# A minibinder along the strands of a family 9 glycosyltransferase

A phenylalanine offers its ring from a strand of the target, a glycosyltransferase family 9 protein from unclassified bacteria. The starting 69-residue minibinder lies across it.

Target sequence: MSFRSIAQALGKRWFLRTAHHEPTLVKLPAQSIRTQRVLVLLPEDELEYRRAVQQKNLTALQSMFPHARLHLIKHKSLLPAAAVPCKEWDQADLDYWGLPSREMKKRLVSQSFDIVLDLSLSLAFINLTLAHHTKAPIKIGFADPLREKIYNFIISFSTPPAWDQAFEVLCRKISGSMATH

Starting binder: SGYLEIKVNAINTKIEVIGVKPKYYRVEGDNIVYVFDLKDFTKEPMDIIIIMKDEDGNITTYKFAYIKE

Here is the predicted structure of the unmutated complex.
């Protein structure tokens, strides 16, 4: 039993208790919403990550947002390297409680985004914390009791899917679903 | 004044819109475009929930809150 493990468990519990759902506001009369900046949180799970960075899936991701700049984030240790630029984090970027440090948040998520897209199917706690601290009107992820508190575009499945199946559904729903004025 | 349009993928998908009733809709290829009259947005904020259920039982939920600027 490590003191670090205990501190991280307490930090996780505190984040989940203190993170409040803030409604995503759409102000009108606004100009048409153009997707210009998308934060993409790659899976923390090794198997899911390997699927997400396959060229066919990166191509599909880019095709969903053909006019947007994609900002991809991954854990530094995950392999293989993605064929696209990614910003990285590792354990050294976390504070004592296992939460993103102020410097990590400033480096990774200080900009405003139009969309946060969390590609993790299994729960990725750091992705959830980064998404929470990111200003964006649309936060997209797969159904989970914790993600449903923070994300406002949620996909749930009647039967547990493989990652590729989940990603295919997500692409179809994003590509066909937009709000305009 | 004006309209809010919400486009959703409609292929083999049952769609429910909660919060405000659309004035009408139109079909654009595989998508349905719901059209809302901004005059019907009488509360601030006004919550809108779109629920999309496909033939496989998968559910997509999109939530947002409308406010006037």
């Amino acid at each position: 039993m490590s003191f670090r493990s205990i501190a991280q468990a307490l930090g996780k519990r505190w984040f989940l208790r203190t993170a409040h759902h803030e409604p995503t506001l759409v102000k009108l009369p606004a100009q048409s919403i153009r997707t210009q900046r998308v934060l993409v949180l790659l899976p923390e799970d090794e198997l899911e990550y390997r699927r997400a960075v396959q060229q066919k899936n990166l191509t599909a991701l880019q095709s969903m947002f053909p006019h947007a700049r994609l900002h991809l984030i991954k854990h530094k240790s995950l392999l293989p390297a993605a064929a696209v630029p990614c910003k990285e984090w590792d354990q050294a970027d976390l504070d004592y409680w296992g939460l993103p440090s102020r410097e990590m948040k400033k480096r990774l998520v200080s900009q405003s985004f139009d969309i946060v897209l969390d590609l993790s199917l299994s729960l990725a706690f750091i992705n959830l914390t980064l998404a929470h601290h990111t200003k964006a009107p649309i936060k997209i992820g797969f159904a989970d009791p914790l993600r449903e508190k923070i994300y406002n575009f949620i996909i749930s499945f009647s039967t547990p899917p493989a990652w590729d199946q989940a990603f295919e559904v997500l692409c179809r729903k994003i590509s066909g679903s937009m709000a305009t004025h | 004044s004006g309209y809010l349009e919400i486009k959703v993928n409609a292929i083999n998908t049952k769609i429910e819109v909660i919060g405000v009733k659309p004035k009408y809709y139109r079909v654009e290829g595989d998508n349905i475009v719901y059209v809302f009259d901004l005059k019907d947005f009488t509360k601030e904020p006004m919550d809108i929930i779109i629920i999309m259920k496909d033939e496989d039982g998968n559910i997509t939920t999109y939530k947002f809150a409308y406010i006037k600027e």

All structures and binding effects here are inferred by computation, not observed.

That phenylalanine is target Phe153. The binder's sixth strand pairs first with target Asn152 to Ser156, then with Thr24 to Leu28, while its first strand follows the target's C-terminal segment. Each trial makes substitutions in the binder and is compared with the reference, the best design so far.

## The sixth and first strands

Trial 1. Binding with Phe64 to Gln is predicted to worsen sharply. The ring rests against target Val26, and with the polar amide in its place the complex cannot be modelled reliably. Lost hydrophobic contact may matter in this setting.

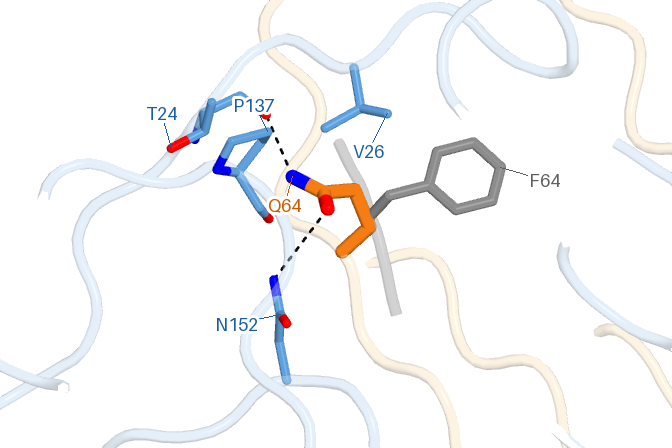
Phe64 to Gln near target Thr24, Val26, Pro137 and Asn152, with the old side chain gray, the new one orange and target residues blue. Throughout, dashed lines are the polar contacts of just the one model drawn; a bond that most other predictions lack is treated as absent in the text.

Trial 2. The variant with Glu5 to Gly, Leu38 to Phe and Met52 to Leu is predicted to bind much less strongly than the reference. Glu5 pairs its backbone with target Thr180, Leu38 meets Leu28, and Met52 grazes Ser177. No dependable arrangement emerges for the variant. Glycine could loosen the strand, but the substitutions are not separated.

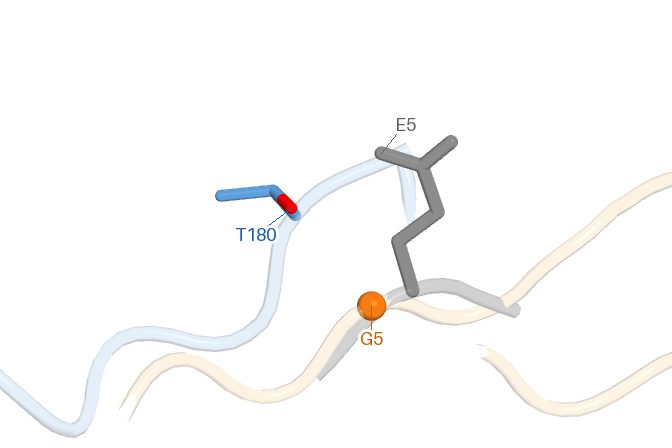
Glu5 to Gly beside target Thr180.

Trial 3. The predicted effect of Tyr66 to Phe is favorable, and it enters the reference. Tyrosine touches target Leu28, whereas phenylalanine also reaches Val26 and Met178. Removing the hydroxyl probably lets the ring settle among these nonpolar side chains. The first strand also changes its pairing: Tyr3 and Glu5 now bond to target His181 and Ala179, replacing backbone bonds to Thr180, Met178 and Gly176.

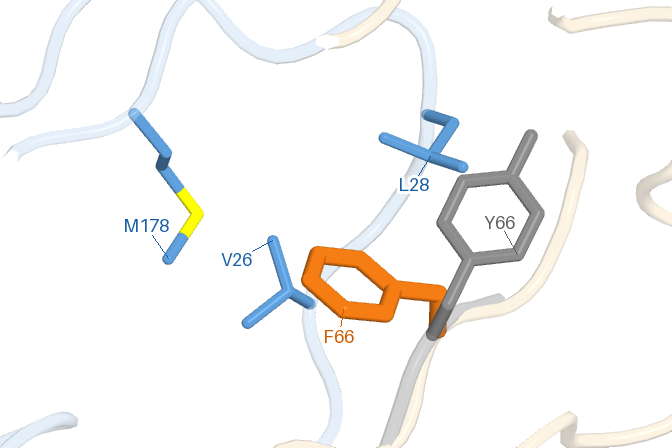
Tyr66 to Phe among target Val26, Leu28 and Met178.

Trial 4. With Asp54 to Ser, Thr60 to Glu and Phe64 to Tyr, predicted affinity falls steeply. Asp54 only brushes target Arg172, but Thr60 nestles against Phe153, Ile155 and Lys173, and Phe64 now lies against Ile138 and Met178. The variant's placement is uncertain. Added polarity at either largely nonpolar spot could be responsible.

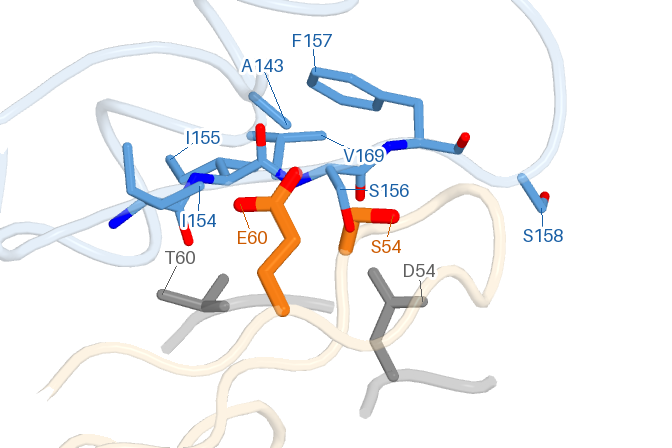
Thr60 to Glu and Asp54 to Ser in superposed designs, near target Ile154 to Ser158 and Val169.

Trial 5. Modelled binding with Thr13 to Asp, Lys63 to Ala and Glu69 to Trp worsens greatly. In the reference, these residues hydrogen-bond to target Lys173, Asn152 and Leu28, respectively. The binder shifts, none of the replacements keeps a stable contact, and first-strand pairing is lost. Which substitution drives the move is unclear.

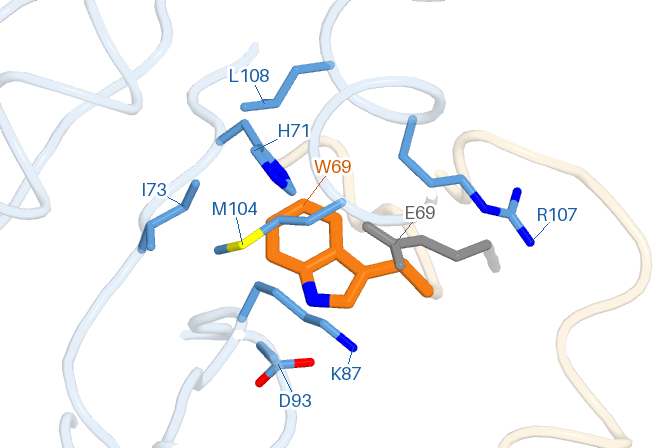
Glu69 to Trp in superposed designs, with target residues including His71, Ile73, Met104 and Arg107.

Trial 6. The variant with Ile15 to Val, Met46 to Gln and Phe64 to Gln is predicted to bind far more strongly than the reference, and all three are carried forward. Positions 15 and 46 make no lasting target contact before or after. Gln64 trades the ring's contacts with target Ile138 and Met178 for contact with Val26 and hydrogen bonds to Asn152 and the Thr24 backbone.

An amide suits those polar partners, yet the same substitution fares badly in trial 1. Phe66 may now supply the hydrophobic anchoring that frees position 64 for hydrogen bonding, although the other two substitutions could contribute.

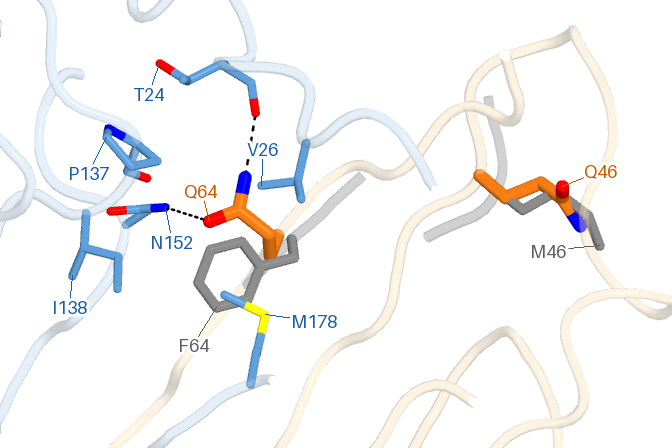
Phe64 to Gln and Met46 to Gln, with target Thr24, Val26, Pro137, Ile138, Asn152 and Met178.

## The ends of the binder and nearby loops

Trial 7. The computed effect of Glu5 to Ala is strongly detrimental. Besides its backbone bond to target Ala179, glutamate leans against His181 and hydrogen-bonds to it. The alanine variant has no trustworthy bound model, suggesting that the longer, polar side chain helps secure this strand.

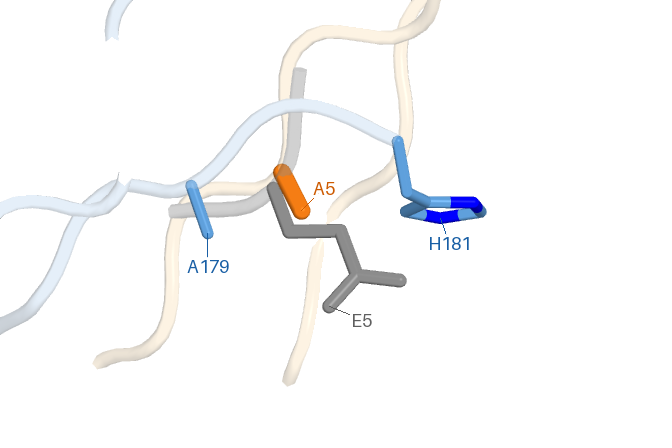
Glu5 to Ala in superposed designs, beside target Ala179 and His181.

Trial 8. With Lys68 to Leu, predicted affinity stays about where it is. Leucine turns a glancing contact with target Leu28 into a closer one, but extra nonpolar contact here seems to add little. The reference keeps lysine.

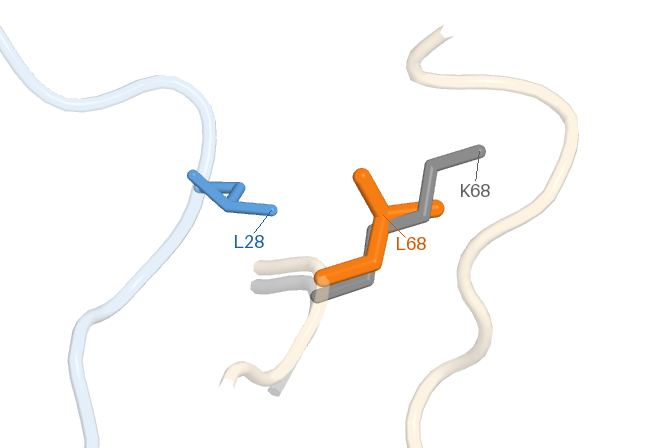
Lys68 to Leu beside target Leu28.

Trial 9. Binding with Asn9 to Asp, Phe41 to Tyr and Thr61 to Val is expected to worsen sharply. Position 9 remains peripheral, and Val61 preserves the backbone bond to target Ile154. Tyr41 loses the phenylalanine's contact with Leu28, while binder Leu4 leaves target Met178 and Gln64 releases Asn152. These losses may add up, but cannot be assigned to one substitution.

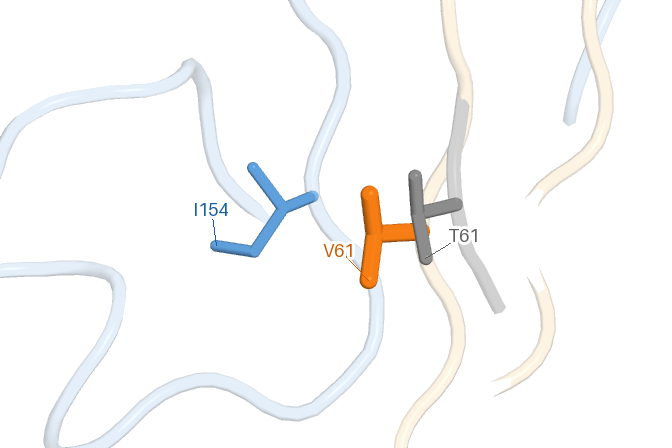
Thr61 to Val beside target Ile154.

Trial 10. The variant with Leu4 to Val, Phe41 to His and Asp54 to Glu is predicted to bind less strongly than the reference. The shorter Val4 retains target Leu28 but misses Met178, His41 leaves Leu28, and binder Lys7 loses its backbone bond to Ser177. Glu54 forms new salt bridges with target Arg172 and Lys173, apparently too little to offset the losses.

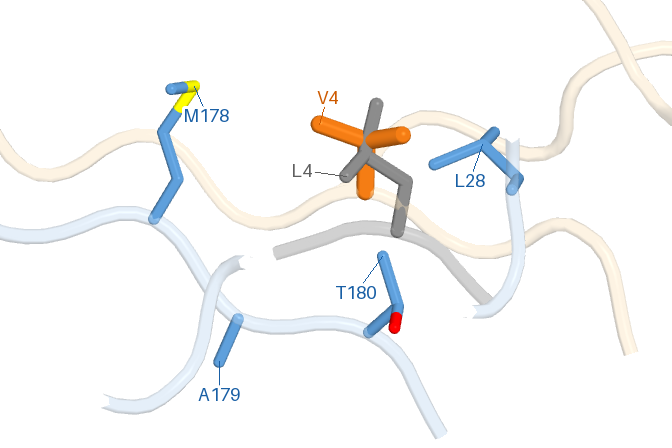
Leu4 to Val near target Leu28, Met178, Ala179 and Thr180.

## Along the sixth strand and around target Leu28

Trial 11. The predicted effect of Ile67 to Val is roughly neutral, so isoleucine stays. Both residues touch target Leu25 and Lys27 and pair their backbone with Val26 and Leu28. Both are beta-branched and suit a strand, and the extra carbon seems dispensable.

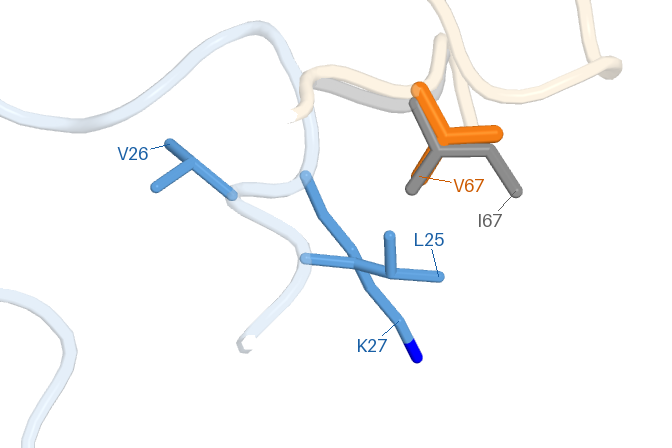
Ile67 to Val alongside target Leu25, Val26 and Lys27.

Trial 12. With Phe66 to Tyr, computed affinity falls steeply. Phenylalanine sits among target Val26, Leu28 and Met178, and restoring the hydroxyl leaves the binder's position unresolved. Tyrosine is accommodated in the starting design alongside Phe64, but fares badly both times it accompanies Gln64, supporting the idea that the glutamine depends on Phe66.

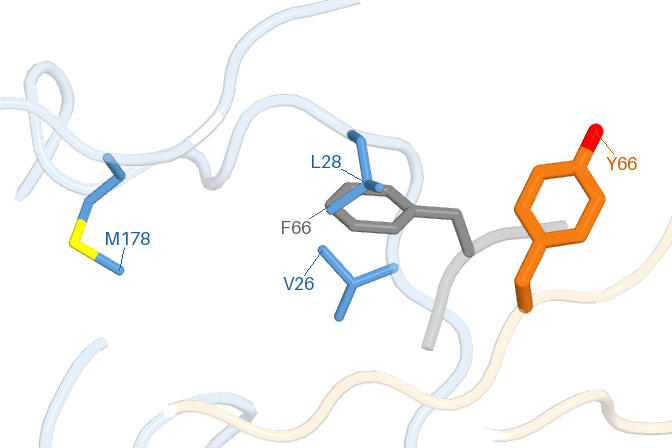
Phe66 to Tyr among target Val26, Leu28 and Met178.

Trial 13. Predicted binding with Thr60 to Asp worsens greatly. Aspartate gains a salt bridge to target Lys173 and a hydrogen bond to the Ser156 backbone, but abandons Phe153. Binder Thr13 also loses its bond to Lys173, and Leu4 its contact with Met178. An uncharged, beta-branched side chain probably fits this partly nonpolar spot better, consistent with the glutamate variant in trial 4.

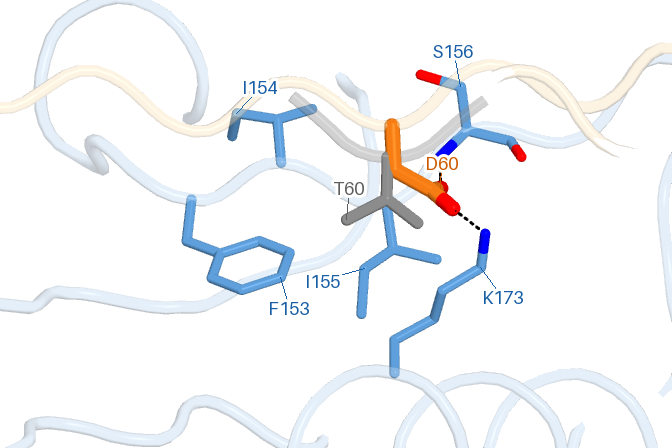
Thr60 to Asp near target Phe153 to Ser156 and Lys173.

Trial 14. The variant with Thr42 to Ser, Gln64 to Leu and Ala65 to Pro is modelled as binding less strongly than the reference. Position 42 stays clear of the target. Leu64 touches target Met178 but cannot make the amide's bonds to Thr24 and Asn152. Pro65 keeps a backbone bond to Val26 and adds contact with Pro23 and Leu25. The lost hydrogen bonds are a plausible cause, though proline may also strain the strand.

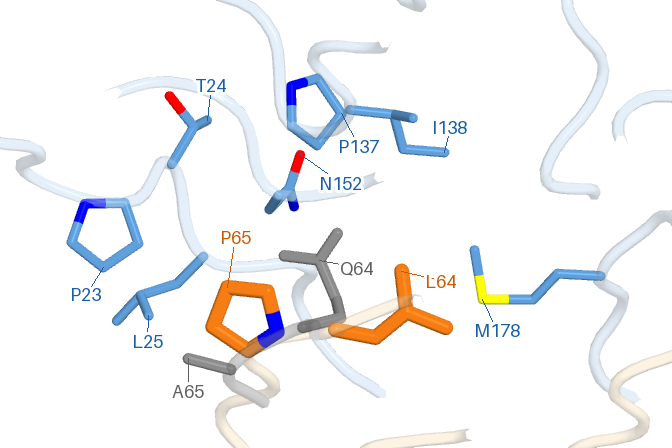
Ala65 to Pro and Gln64 to Leu, with target Pro23 to Leu25, Pro137, Ile138, Asn152 and Met178.

Trial 15. The effect of Glu69 to Met is predicted to be about neutral, and glutamate is retained. Either residue lies along target Lys27 and pairs its backbone with Leu28, so the charge appears unimportant. Binder Leu4 slips off target Met178 without evident cost.

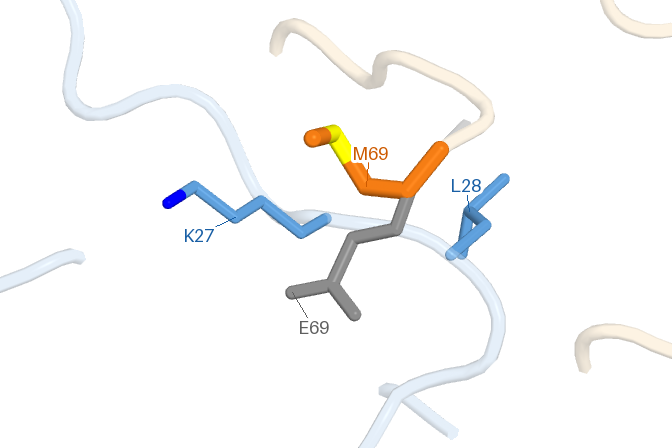
Glu69 to Met beside target Lys27 and Leu28.

Trial 16. With Leu38 to Met, Phe41 to Tyr and Tyr62 to His, predicted affinity falls. Met38 adds target Thr180 to its contacts with Leu28 and Pro29, Tyr41 keeps Leu28 this time, and His62 touches Ile138 as well as Phe153. Gln64 exchanges its bond to Asn152 for one to the Pro137 backbone, and Leu4 leaves Met178. The contacts do not clearly explain the decline.

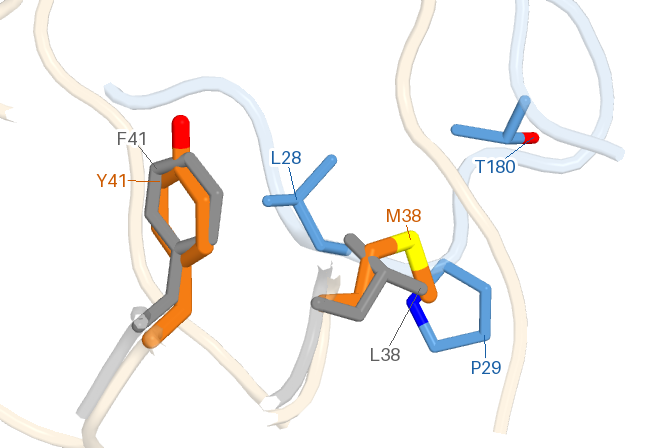
Leu38 to Met and Phe41 to Tyr near target Leu28, Pro29 and Thr180.

## The interface as a whole

The best design is the reference from trial 6, carrying Ile15 to Val, Met46 to Gln, Phe64 to Gln and Tyr66 to Phe. Its interface is modelled with confidence, and it is predicted to bind far more strongly than the starting design.

Final binder: SGYLEIKVNAINTKVEVIGVKPKYYRVEGDNIVYVFDLKDFTKEPQDIIIIMKDEDGNITTYKQAFIKE

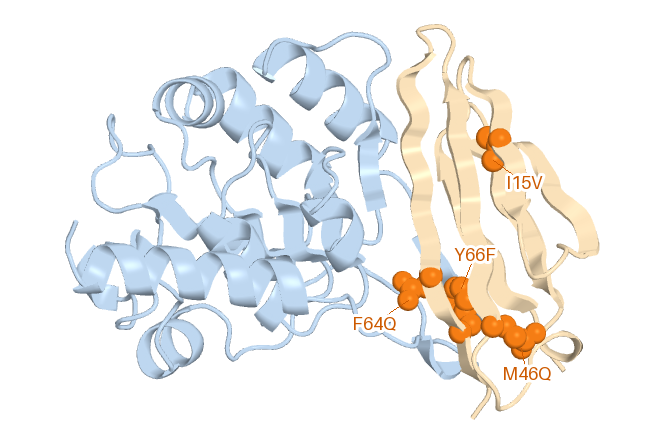
The whole final complex, with the target pale blue, the binder pale orange and side chains that differ from the start as orange spheres.

The predictions favor a binder whose sixth strand pairs with both target Asn152 to Ser156 and Val26 to Leu28, while its first strand follows Ser177 to His181. They favor phenylalanine at binder position 66 against target Val26, Leu28 and Met178, and, with that ring present, glutamine at 64 to bridge Thr24 and Asn152. Position 60 suits an uncharged threonine against target Phe153 and Ile155, and position 5 a glutamate that reaches His181.

Nonpolar Leu4, Leu38 and Phe41 surround target Leu28 and seem worth keeping, though they are varied only in combinations. Positions 67 to 69 tolerate the substitutions tried. The predictions argue against a hydroxyl on the ring at 66, a short or absent side chain at 5, an acid at 60, and salt bridges gained at the expense of nonpolar contact.